Side-chain swaps in an antibody against a Roadblock/LAMTOR2 protein

A lone tyrosine sits on a helix among the many charged residues of this site. The target is a Roadblock/LAMTOR2 domain-containing protein from unclassified Nitrososphaerota, and the binder is an antibody Fv. All structures and binding outcomes here are computed, not measured.

Target sequence: MASKIENLEYVCKKIMDVDPTIRFVGVVNGKGKLIEGGPKQGVKPLVDQKESEMVLMEIALMARLRREHDIHLGPVNFTVSHREKVVLMTFPAGNDTIYVSATKEIDLGKVPFNISQILSSDIKK

Starting antibody: VH: QVQLQESGAEVMKPGASVKISCKATGYNFARSVMEWMKQRPGGGLEYIGEILPSDGKAYYNEKFKGKATFTADTSSNTAYMQLSSLTSEDSAVYYCARRDRGKDYWGQGTTLTVSS VL: DIELTQSPATLSVTPGDSVSLSCRASQSVYSNLHWYQQKSHEPPRLLIKYADDLASGIPSRFSGSGSGTDFTLSINSVETEDFGMYFCGQHSIHPRTFGGGTKLEIK

HC and LC mark the antibody's heavy and light chains, each numbered sequentially. Every variant is compared with the reference, the best design so far.

1. Problem: Would HC R31D with LC S92G likely compromise the binder's hold on the target? Solution: Yes, the predicted hold is weaker. The swaps reverse a charge in CDR-H1 and remove a hydroxyl side chain in CDR-L3. Neither the start nor this variant has a dependable pose, so contacts cannot explain the loss.

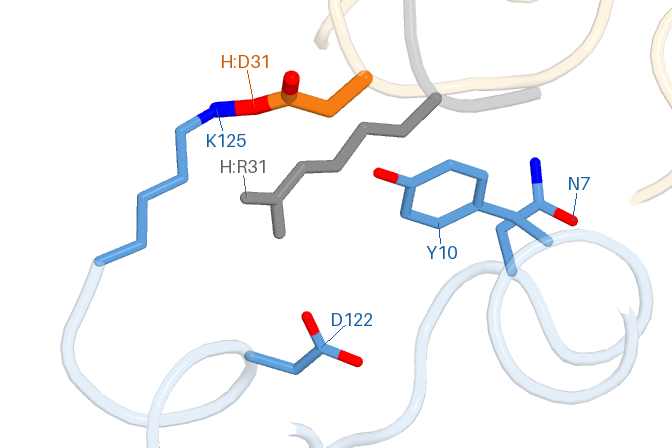
HC R31D near target N7, Y10 and D122, with the old side chain gray, the new one orange and target residues blue. Throughout, dashed lines are the polar contacts of just the one model drawn; a bond that most other predictions lack is treated as absent in the text.

2. Problem: If the variant with HC R31Y and LC Y30L were made, would it lose grip? Solution: Yes, its grip is expected to loosen. CDR-H1 trades a positive charge for an aromatic ring, while CDR-L1 loses a ring. The pose is still uncertain, and neither swap can be singled out.

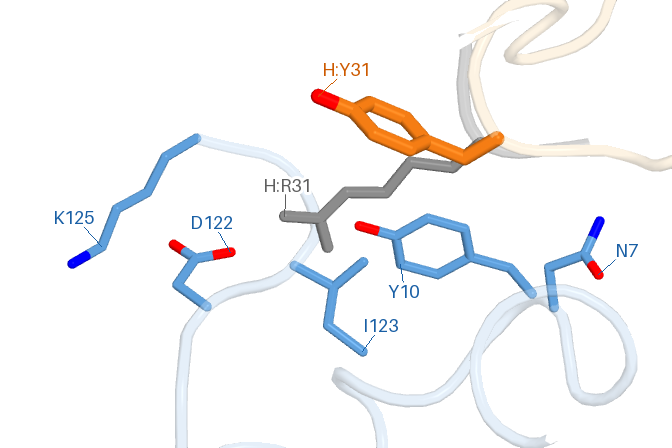
HC R31Y near target N7, Y10 and D122.

3. Problem: Does LC D53N weaken or strengthen binding? Solution: It weakens predicted binding. This CDR-L2 swap keeps the side chain's size but removes its negative charge. The charge may therefore be useful, though no reliable pose identifies a partner at this stage.

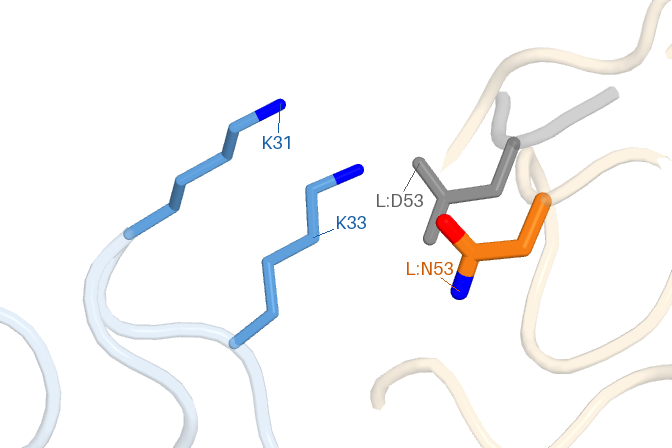
LC D53N beside target K31 and K33.

4. Problem: How would you characterise the impact of HC R101M on the bound state? Solution: The modelled bound state is destabilised. Methionine keeps a long side chain in CDR-H3 but lacks arginine's charge and hydrogen-bond donors. Without a settled pose, the cause stays open. The start remains the reference.

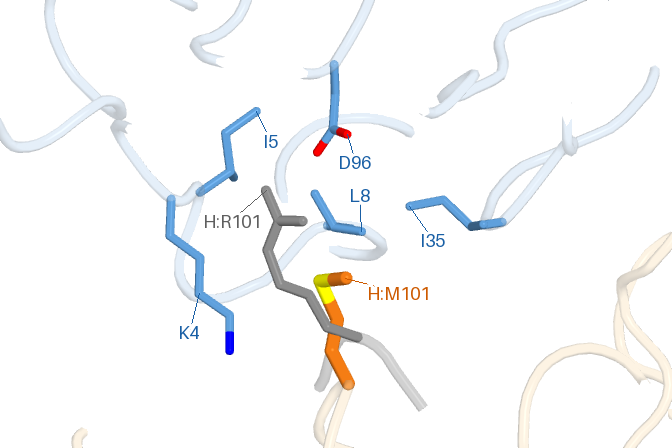
HC R101M among target K4, I5, L8 and D96.

5. Problem: In the computational model, do LC Y50W and LC I93M tighten or loosen the complex? Solution: They tighten it, and both enter the reference. A well-defined pose now appears. In CDR-L2, LC W50 lies against target I35 and hydrogen-bonds to that residue's backbone, while its own backbone bonds to target K33. LC M93, in CDR-L3, makes no lasting contact. The broader ring plausibly suits this target loop, but the two swaps are not tested apart.

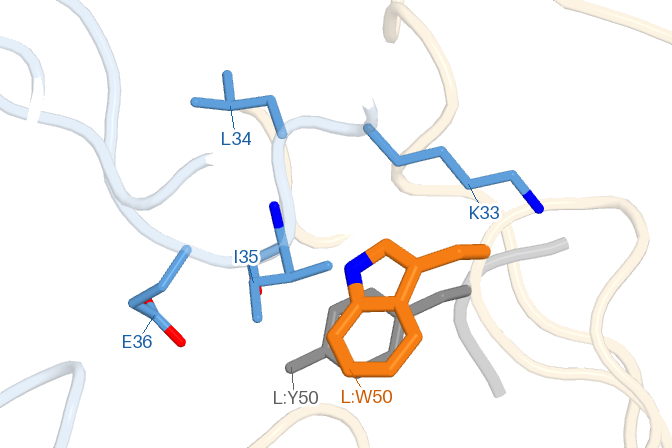
LC Y50W beside target K33, L34, I35 and E36.

6. Problem: Would LC W50E likely compromise the binder's hold? Solution: Yes, the computed hold weakens, and tryptophan stays. The arrangement around target K33 and I35 gives way to an uncertain pose. Despite the nearby lysine, a carboxylate is probably a poor cover for the nonpolar isoleucine.

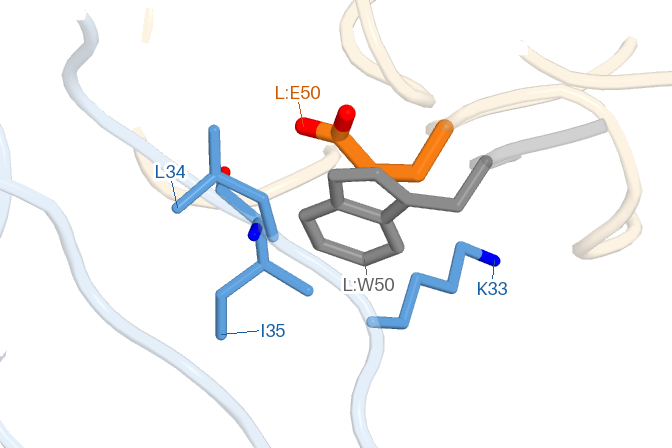
LC W50E beside target K33, L34 and I35.

7. Problem: Would a variant carrying HC S54A and LC W50L lose grip? Solution: No, its predicted grip is about the same, and the reference stands. LC L50 lacks tryptophan's hydrogen bonds but rests against target K33 and I35. In CDR-H2, HC A54 gives up only a glancing contact with target Y10. Elsewhere, LC Y30 meets target F24 and LC S28 leaves target Q49. Nonpolar packing may matter more than hydrogen bonding at LC position 50, although the paired swap blurs that inference.

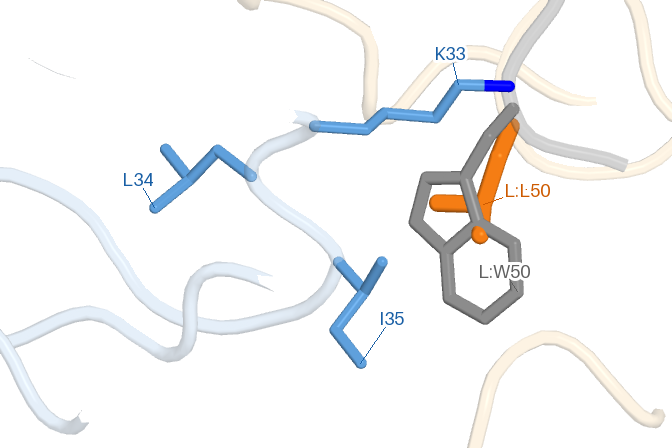
LC W50L next to target K33, L34 and I35.

8. Problem: Does HC D100W weaken or strengthen binding? Solution: It greatly weakens predicted binding and is dropped. The CDR-H3 aspartate only grazes target E6, yet with tryptophan the antibody has no reliable placement. The ring may be too bulky here, or the loop may need aspartate to hold its shape.

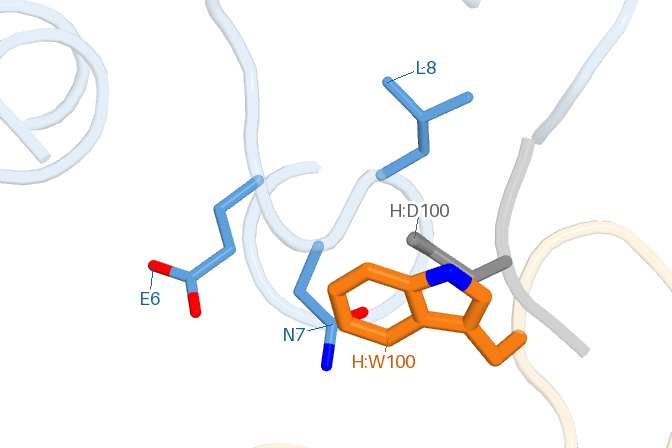
HC D100W near target E6, N7 and L8.

9. Problem: What is the impact of LC N32L on the bound state? Solution: The modelled bound state is greatly stabilised, and this variant becomes the reference. Asparagine at this CDR-L1 position has no persistent contact, whereas leucine nestles against target L34, I35 and E36. Neighbouring LC S31 gains a hydrogen bond to the backbone of target L34, while LC Y30 loses contact with target S52. Leucine probably supplies a nonpolar surface that matches the loop's leucine and isoleucine.

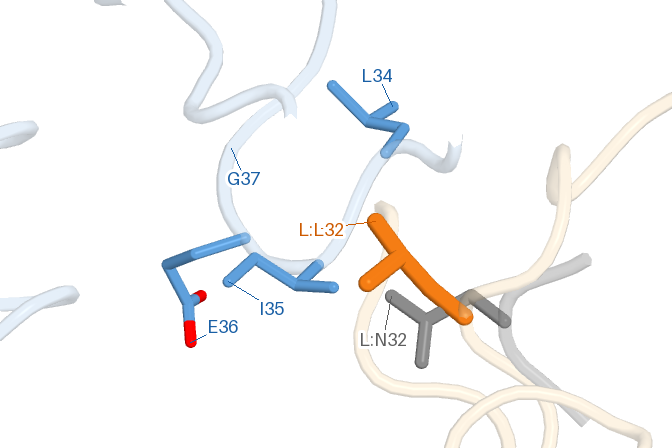
LC N32L alongside target L34, I35, E36 and G37.

10. Problem: In the model, do LC L32K and LC W50Y tighten or loosen the complex? Solution: They loosen it sharply, and neither is kept. LC K32 still touches target L34 and E36 and bonds to the backbone of target G37, but loses target I35. LC Y50 keeps the contacts with target I35 but loses the backbone bond to target K33. Salt bridges shift too: HC E50 parts from target K13, while HC R99 pairs with target E9 and LC D52 with target K31. The new polar contacts apparently cannot make up for a poorer fit on the loop, though neither swap can be blamed alone.

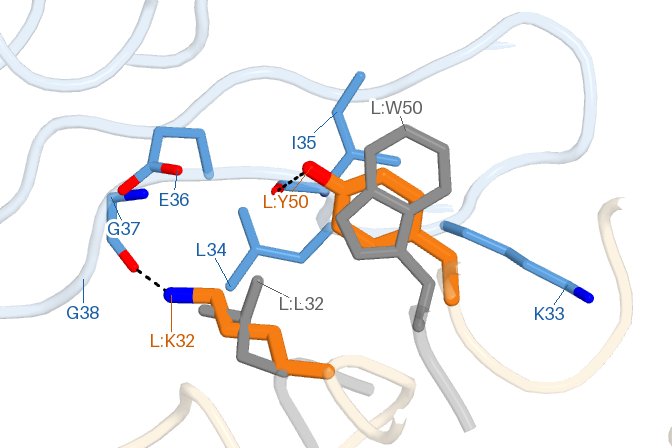
LC L32K and LC W50Y along target residues K33 to G38.

11. Problem: Would HC L52M with HC R99Q likely compromise the hold? Solution: Unlikely; the predicted hold stays about the same, and the reference is retained. In CDR-H2, methionine keeps leucine's contact with target Y10 and also reaches target K13. Neither residue at HC position 99, in CDR-H3, engages the target steadily. LC L32 loses contact with target E36, which may offset any gain.

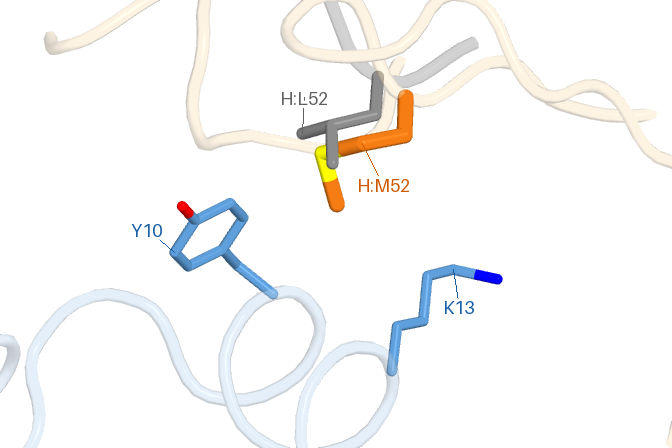
HC L52M beside target Y10 and K13.

12. Problem: If the HC A30T variant were made, would it lose grip? Solution: No, its computed grip is essentially unchanged, and the swap is not kept. Neither side chain makes a lasting target contact from this CDR-H1 position. Elsewhere, HC R99 gains a salt bridge with target E9 while HC D100 nears the like-charged target E6, effects that may cancel.

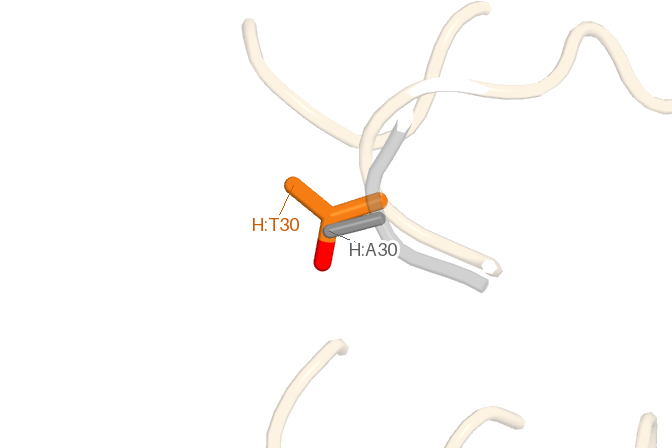
HC A30T, with no target residue close enough to be drawn.

13. Problem: Do LC Y30G and LC D52F weaken or strengthen binding? Solution: They weaken predicted binding severely, so the reference stands. Glycine removes the CDR-L1 ring that lies against target L34. In CDR-L2, phenylalanine still touches target K33 but cannot form aspartate's salt bridge, and LC W50 loses its backbone bond to that lysine. Both swaps disturb contacts with the same loop, so either or both could be responsible.

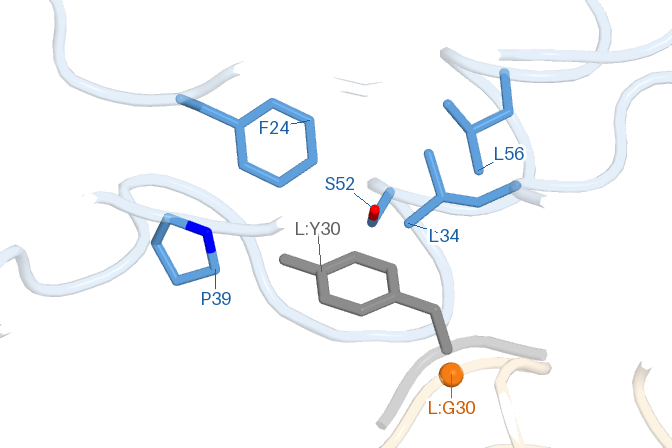
LC Y30G near target F24, L34, P39, S52 and L56.

14. Problem: How do HC M34L and LC D52T affect the bound state? Solution: The modelled bound state is stabilised, and both join the reference. HC position 34, in CDR-H1, has no steady target contact before or after. LC T52 replaces the salt bridge to target K33 with a hydrogen bond, suggesting that a neutral polar group suffices there. These contacts do not explain the gain or show which swap provides it.

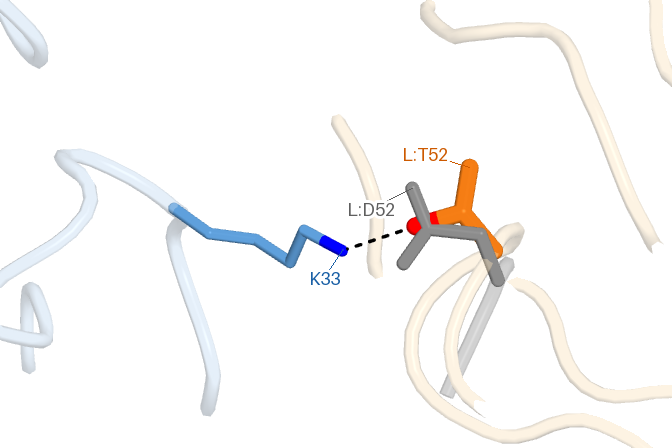
LC D52T beside target K33.

The best design overall carries HC M34L with LC N32L, Y50W, D52T and I93M. It has a confidently modelled interface and is predicted to bind far better than the start.

Final sequence: VH: QVQLQESGAEVMKPGASVKISCKATGYNFARSVLEWMKQRPGGGLEYIGEILPSDGKAYYNEKFKGKATFTADTSSNTAYMQLSSLTSEDSAVYYCARRDRGKDYWGQGTTLTVSS VL: DIELTQSPATLSVTPGDSVSLSCRASQSVYSLLHWYQQKSHEPPRLLIKWATDLASGIPSRFSGSGSGTDFTLSINSVETEDFGMYFCGQHSMHPRTFGGGTKLEIK

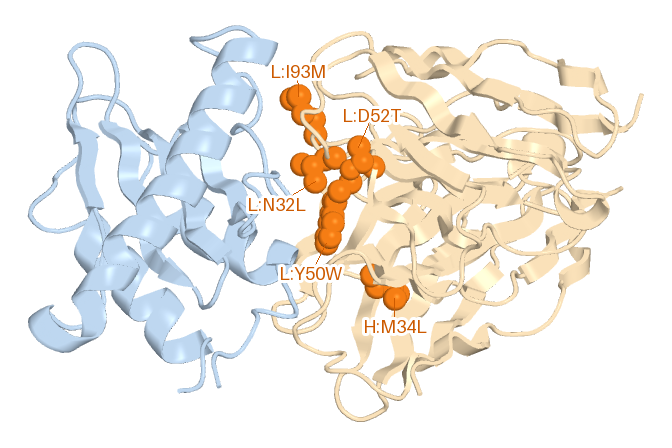
The final complex, with the target pale blue, the binder pale orange and side chains that differ from the start as orange spheres.

What does this target want from a binder? The predictions favor nonpolar cover for the target loop from K33 to E36. Leucine at LC position 32 has the clearest support, accompanied by tryptophan at LC position 50, where leucine also seems tolerated. In the final model, the ring of LC Y30 lies against target F24 and L34. Polar groups border this patch: LC S31 bonds to the loop's backbone, LC H91 to target E36, and LC T52 and D53 to target K33.

On the heavy chain, the predictions favor keeping three charged residues. HC R31 rests on target Y10 and pairs with target D122, HC R101 pairs with target D96, and the small HC D100 bonds to the backbone of target L8 and E9. These final contacts may explain why the variants replacing them fare worse.

The predictions disfavor a bulky ring at HC position 100, an acid at LC position 50 and loss of charge at LC position 53. On the less certain evidence of paired swaps, they also disfavor lysine at LC position 32, glycine at LC position 30 and phenylalanine at LC position 52.